The starting design was a 79-residue helical minibinder that sat with its first two helices against a response regulator from Burkholderiales. All structures and binding effects described here came from a predictive model, not from experiment.

Target: MISSILVVDDSKSSRKINLAMVRELTGENVTCLEADSGEVALDILGSQRVDVVLLDLTMPGISGFDVLAQMRSKHLHGRVIVVSADIQRLAKERVASLGATGFIEKPIKIEALRAMLTQLGAIHE

Starting design: SRIPREAVEAIIEEIESDPDIDIERLRRHAEELGQFPAFRESYREFMREARRLGRRVRFRRLPRRERRRLRRLLRRLEQ

This is the structural model for those sequences.
Amino acid sequence: MISSILVVDDSKSSRKINLAMVRELTGENVTCLEADSGEVALDILGSQRVDVVLLDLTMPGISGFDVLAQMRSKHLHGRVIVVSADIQRLAKERVASLGATGFIEKPIKIEALRAMLTQLGAIHE
Amino acid sequence: SRIPREAVEAIIEEIESDPDIDIERLRRHAEELGQFPAFRESYREFMREARRLGRRVRFRRLPRRERRRLRRLLRRLEQ
Repeated sequence: MISSILVVDDSKSSRKINLAMVRELTGENVTCLEADSGEVALDILGSQRVDVVLLDLTMPGISGFDVLAQMRSKHLHGRVIVVSADIQRLAKERVASLGATGFIEKPIKIEALRAMLTQLGAIHE
Repeated sequence: SRIPREAVEAIIEEIESDPDIDIERLRRHAEELGQFPAFRESYREFMREARRLGRRVRFRRLPRRERRRLRRLLRRLEQ
């Protein structure tokens, strides 16, 4: 059962929009967490169990690629949905090779996010 | 106090604090927020204004009047 989702994005606007979509889709059933950097995200992922991560790729310092790589190398729990404003073929292949469960291109279509969260068991009809 | 209101407030803060804000990023934000039914009319106004201003001129180079108008449209999403 999915009980927690972490939203990672260094842009406050993007992060709050993503949280709004997650809360709209999951309601009160899922705990929503947020991180404004890859560093904060990895701290959270190392200190508690997070079931789903909605992860922006382009962040200063530790990027979303780096977060994925470190989650794999450190065996951190969490299924990752990558969110990016420009999903180039090479970037998509790279995040898939690092273990991302899915990809969503910005602007996020709420029904695409719904479909992925339903597939992961975070939403029930 | 609802999450969409916080998202709108964050967008306004971004416009006010970022001298190089990209109008395309604002359009993406507005498209995402427009999917919440309560904000649909404000979304249409925001998209019209963003289209009128955005493709050819970076936001910070717009006249002060145009920047203020865009901020007002975004704040309507809070209501």

On binder helix 1, Ala7 lay against target Lys16 and Ile17, Glu13 formed a salt bridge with target Lys12, and Glu14 and the backbones of Ala10 and Ile11 hydrogen-bonded to target Ser13. On helix 2, His29, Glu32 and Leu33 surrounded target Ile17, while Glu32 and Gln35 bonded to the target backbone around Ile108. Binder Phe36 covered target Ala20, Met21 and Glu24.

## Variant 1: E14R, Q35K

With E14R and Q35K, computed binding fell sharply, and the binder could not be placed reliably. Both mutations replaced hydrogen-bonding residues with positive ones, which this lysine-rich target surface may have repelled.

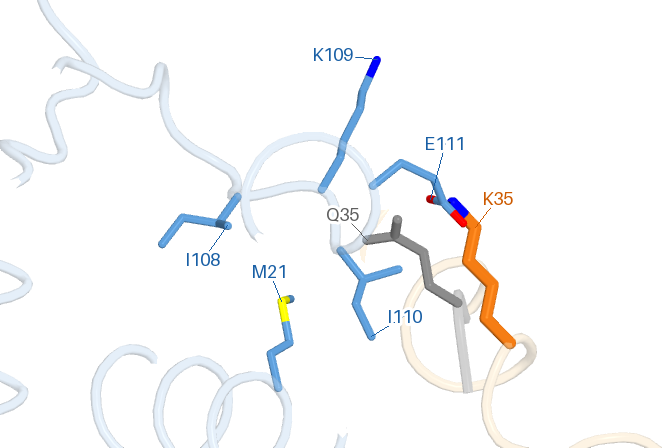
Q35K near target Ile108, Lys109 and Ile110, with the old side chain gray, the new one orange and target residues blue. Each close-up shows one of several predicted models, with close polar atoms joined by dashes; the text follows the consensus of the predictions, so the two can differ.

## Variant 2: I11S

I11S ranked far below the incumbent, still the starting design, and gave no dependable binding geometry. Binder Ile11 had bonded to target Ser13 through its backbone, which serine shares, so its hydrophobic bulk probably helped position helix 1.

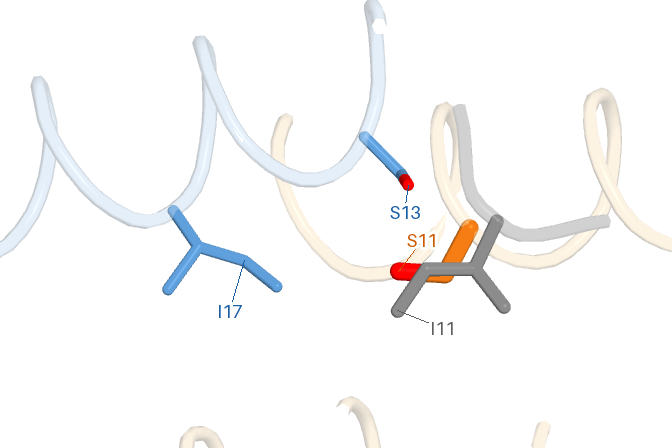
I11S beside target Ser13 and Ile17.

## Variant 3: E31D, Q35N

E31D with Q35N lowered computed binding. Both shorter side chains kept their partners, but despite gains elsewhere, binder Arg28, His29 and Glu32 lost packing against target Lys106, Ser14 and Ile108, respectively. The reduced reach may have shifted helix 2.

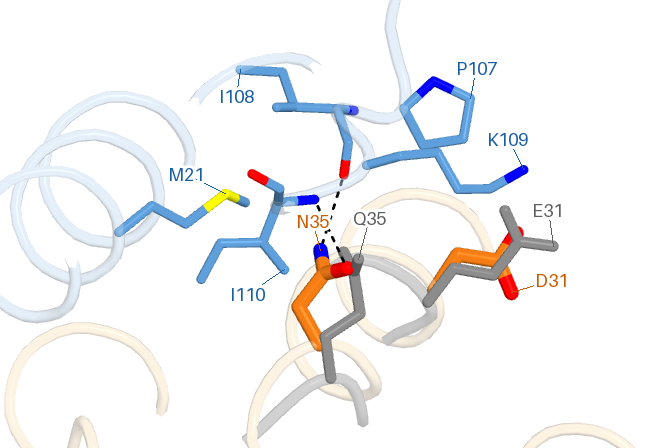
Q35N and E31D alongside target Pro107 to Ile110.

## Variant 4: R28L, E32Y

R28L and E32Y were predicted to destabilize the complex. Binder Leu28 retained the arginine's contacts, whereas Tyr32 lost those with target Pro107 and Ile108, including the backbone hydrogen bond. That made E32Y the likelier cause, although it was not tested alone.

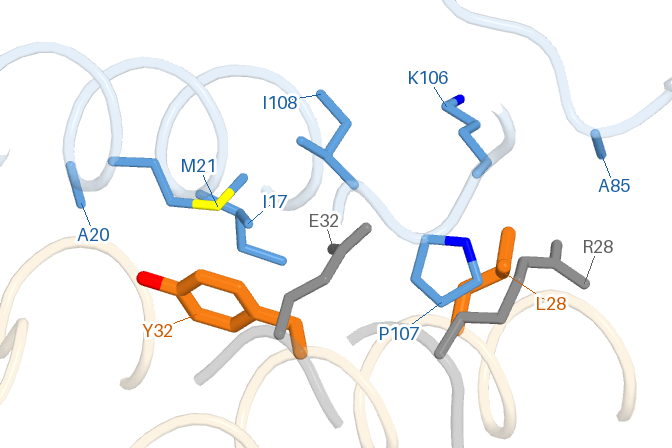
E32Y and R28L among target Ile17, Met21, Lys106 and Pro107.

## Variant 5: A10K

A10K sent computed binding steeply down and left the binder's placement uncertain. Binder Ala10 had nestled against target Lys12 while bonding to Ser13, so a long, positive side chain plausibly brought crowding and repulsion.

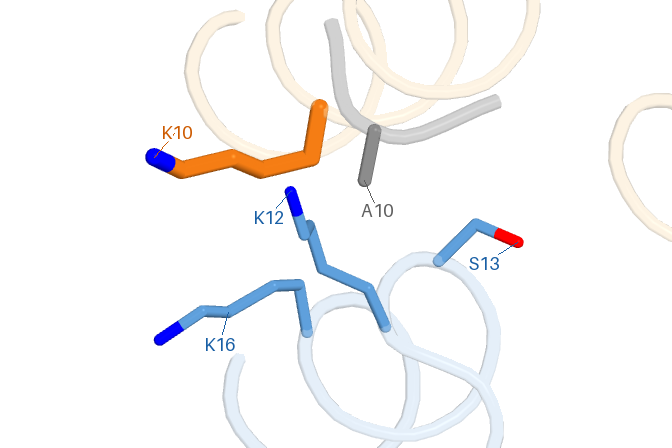
A10K facing target Lys12, Ser13 and Lys16.

## Variant 6: P4I

P4I left computed binding essentially unchanged and was not kept. Proline and isoleucine each only grazed target Ala20, so the larger hydrophobic group apparently found little to cover.

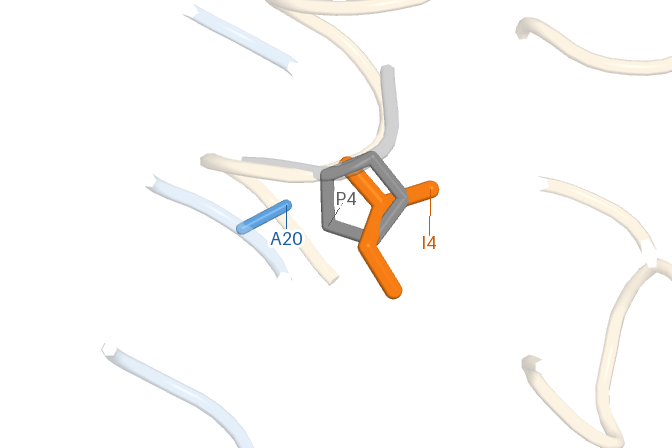
P4I next to target Ala20.

## Variant 7: E14A, E32K

The E14A and E32K variant ranked much lower, with no trustworthy docked arrangement. It removed the carboxylates that had bonded to target Ser13 and the Ile108 backbone, and neither new side chain could accept such bonds.

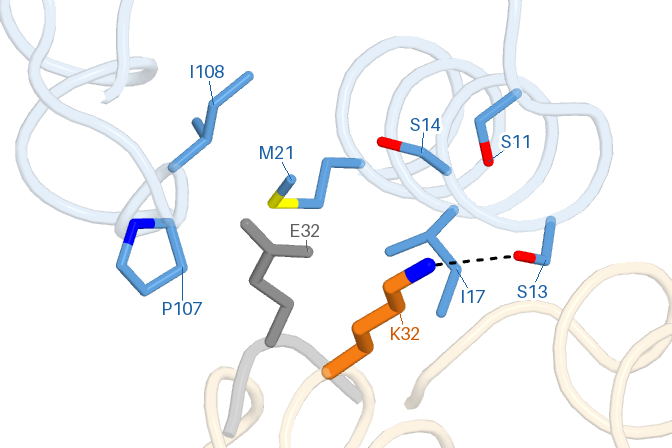
E32K near target Ile17, Met21, Pro107 and Ile108.

## Variant 8: I3G, H29Y

I3G together with H29Y raised computed binding, and this variant became the incumbent. Binder Tyr29 kept the histidine's contacts with target Ser13 and Ile17, gave up Ser14 and hydrogen-bonded to target Ser11. Binder Gly3 brushed target Lys16 and Ala20, where isoleucine had made no lasting contact. Either mutation could have contributed.

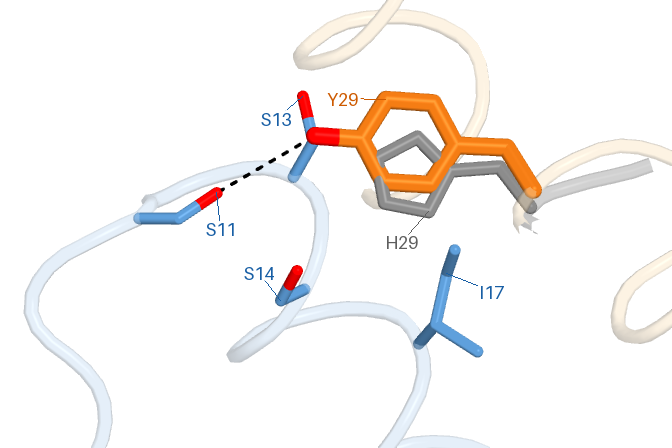
H29Y among target Ser11, Ser13, Ser14 and Ile17.

## Variant 9: R60S, R71L

R60S and R71L were predicted to stabilize the complex, and both were carried forward. Neither binder position, in a loop and helix 4 respectively, engaged the target before or after, so contacts did not explain the gain. Reduced positive charge was one possibility.

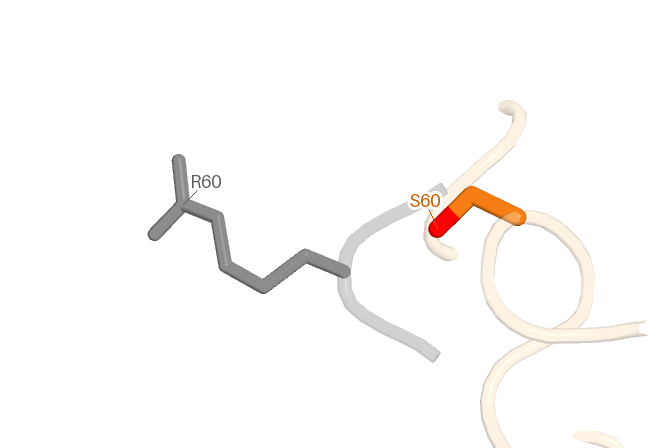
R60S, with the old binder overlaid on the new pose and no target residue close enough to draw.

## Variant 10: E13R, Y29D

Computed binding dropped heavily with E13R and Y29D. Binder Arg13 put a positive charge beside target Lys12 in place of a salt bridge. Binder Asp29 bonded to target Ser13, but the backbones of Ala10 and Ile11 no longer did, suggesting that helix 1 had been displaced.

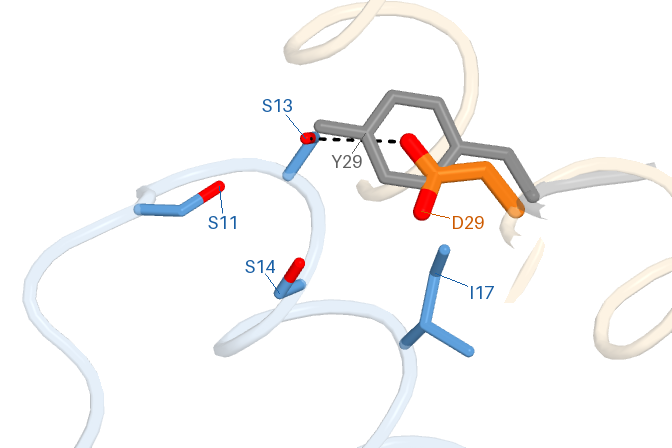
Y29D beside target Ser13 and Ile17.

## Variant 11: A10D, L33F

A10D plus L33F ranked far lower and yielded no reliable complex. Aspartate, like lysine earlier, may have been too large for binder position 10, though phenylalanine could also have disturbed the fit of position 33 against target Ile17.

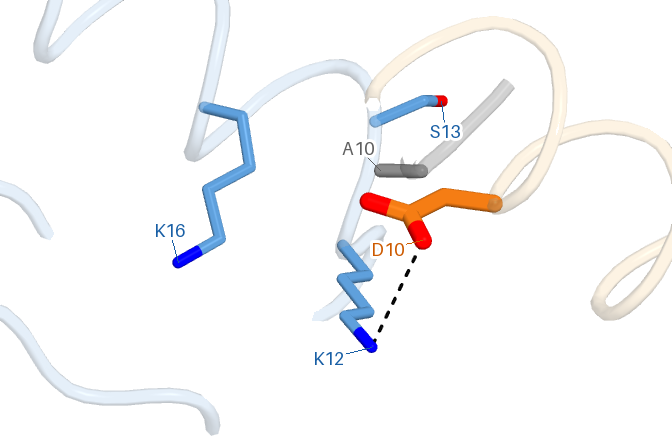
A10D facing target Lys12, Ser13 and Lys16.

## Variant 12: G54P

G54P ranked higher and joined the incumbent. Neither residue at this binder loop position made sustained contact with the target, leaving no direct explanation. Proline restricts backbone motion and may have steadied the fold.

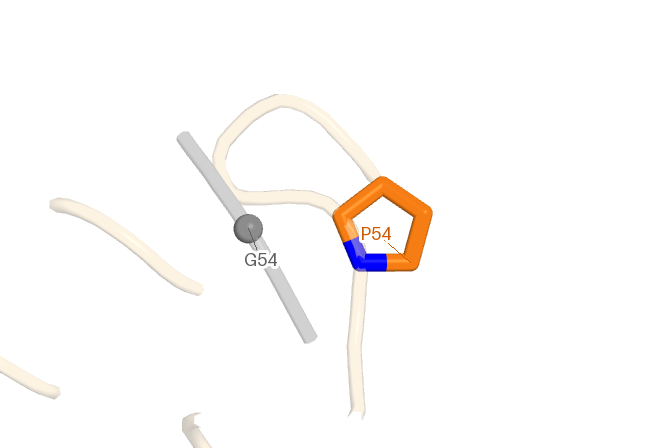
G54P, with no target residue near enough to show.

## Variant 13: I11V, R58P

I11V and R58P made no appreciable difference to computed binding and were dropped. Binder Val11 only skimmed target Ser13 and Ile17, without the earlier backbone bond, and loop position 58 stayed off the interface. Valine's branched, hydrophobic shape perhaps preserved what serine had not.

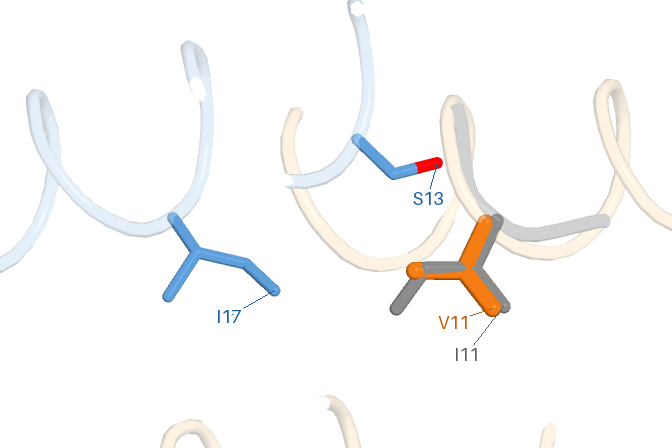
I11V near target Ser13 and Ile17.

## Variant 14: I11R, R28E

I11R with R28E was predicted to destabilize the complex severely. Binder Arg11 bonded to target Ser13 and touched Ile17, but Pro4, Ala7 and Ala10 lost packing against target Ala20, Lys16 and Lys12, as though helix 1 had been levered away. Binder Glu28 lost the arginine's already faint contacts with target Ala85 and Pro107.

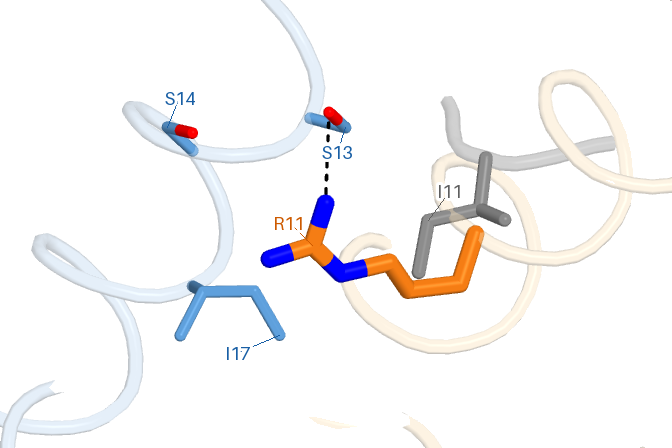
I11R beside target Ser13, Ser14 and Ile17.

## Variant 15: A7E, E32Q

After A7E and E32Q, computed binding went far down. Both residues kept their partners, and binder Glu7 added target Ala20, while binder Pro4 and Glu31 parted from target Ala20 and Pro107. These modest shifts hardly explained the drop; burying a charge at position 7 or losing one at 32 may have mattered.

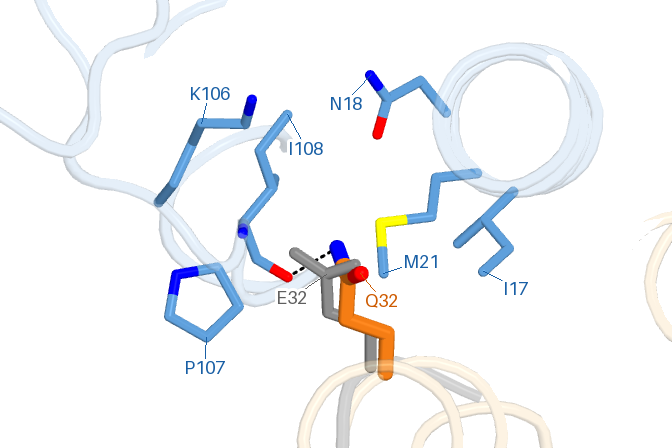
E32Q among target Ile17, Met21, Lys106, Pro107 and Ile108.

## Variant 16: Y29F

Y29F ranked below the incumbent. The ring still rested on target Ser13 and Ile17, but binder Glu31 and Leu33 lost touch with target Pro107 and Ile17. The hydroxyl thus appeared useful at this serine-rich patch, even though the incumbent no longer showed its bond to target Ser11.

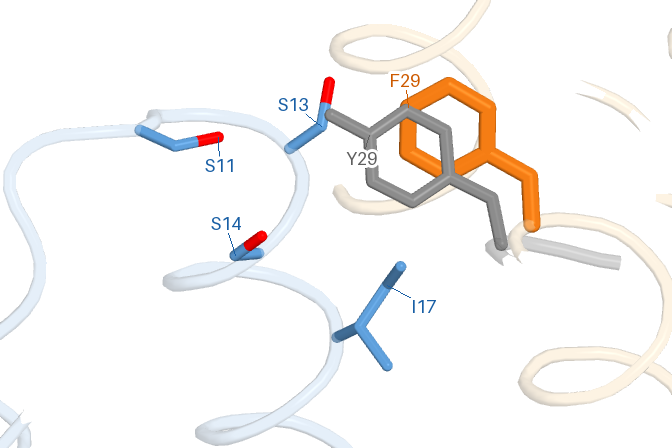
Y29F near target Ser11, Ser13, Ser14 and Ile17.

## Variant 17: I11L, Y29H

Combining I11L and Y29H reduced computed binding. The restored binder His29 bonded to target Ser13, but the backbone bonds from binder positions 10 and 11 to that serine disappeared, and Leu11 merely leaned on it. The two effects could not be separated.

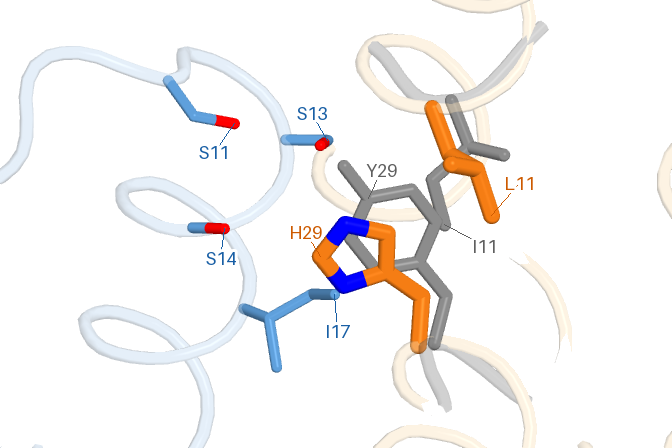
Y29H and I11L around target Ser13, Ser14 and Ile17.

## Variant 18: E32Y, Q35I

E32Y and Q35I produced a large fall in computed binding. Both new side chains found hydrophobic partners, yet the hydrogen bonds to the backbone of target Ile108 and Ile110 vanished. Nonpolar contact seemed a poor substitute for satisfying those polar groups.

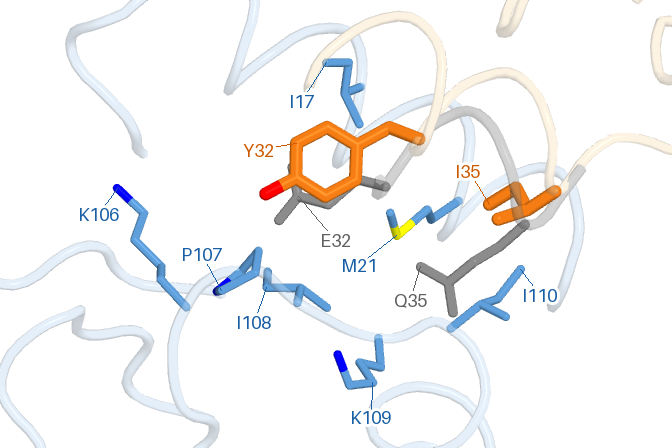
E32Y and Q35I near target Ile17, Met21 and Pro107 to Ile110.

## Variant 19: E6D, R28L

E6D with R28L ranked about level with the incumbent, which was retained. Binder Asp6 lost the salt bridge to target Arg23 and only just reached Lys16, while binder Leu28 settled against target Pro107. The changes may have been minor or may have cancelled.

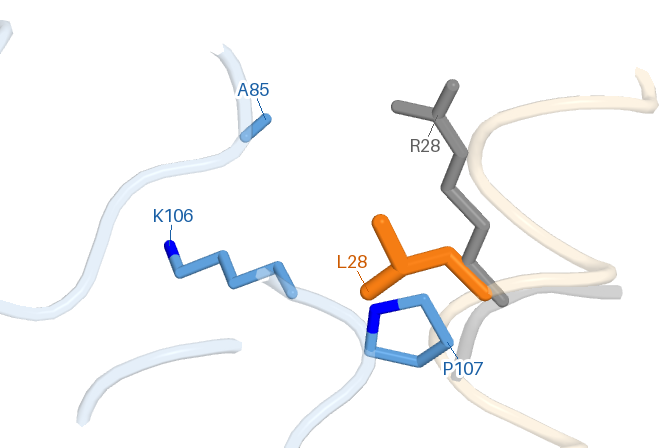
R28L beside target Ala85, Lys106 and Pro107.

## The final design

The best design was variant 12, which carried I3G, H29Y, G54P, R60S and R71L. It ranked far above the start, and its interface was predicted with confidence.

Final design: SRGPREAVEAIIEEIESDPDIDIERLRRYAEELGQFPAFRESYREFMREARRLPRRVRFSRLPRRERRRLLRLLRRLEQ

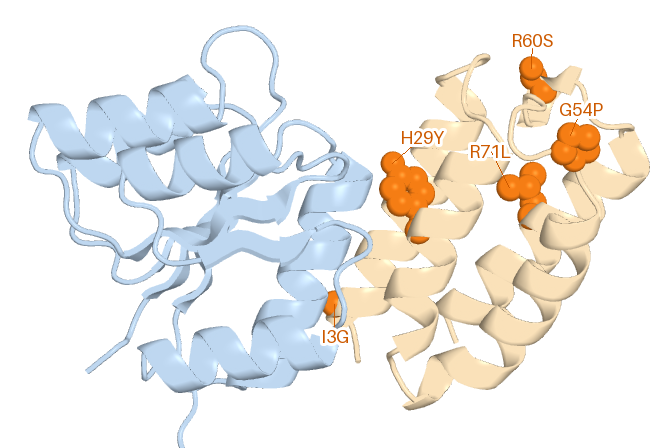
The final complex, with the target pale blue, the binder pale orange and side chains differing from the start as orange spheres.

## What this target wanted

On binder helix 1, the predictions favored small residues at positions 7 and 10, isoleucine or valine at 11, and glutamates at 13 and 14 for target Lys12 and Ser13. On helix 2, they favored Tyr29 and Leu33 over target Ile17, with Glu32 and Gln35 bonding to the target backbone at Ile108 and, for Gln35, Ile110. Binder Phe36 covered target Met21 and its neighbors but was never varied. Several of these preferences rested on paired mutations.

Binder positions 4, 6 and 28 appeared more tolerant, and gains also came away from the interface, from a loop proline and the replacement of arginines. The predictions argued against adding positive charge opposite the target's lysines, enlarging the close-fitting alanines, placing polar residues at position 11, removing the Tyr29 hydroxyl, or trading hydrogen bonds to the target backbone for hydrophobic bulk.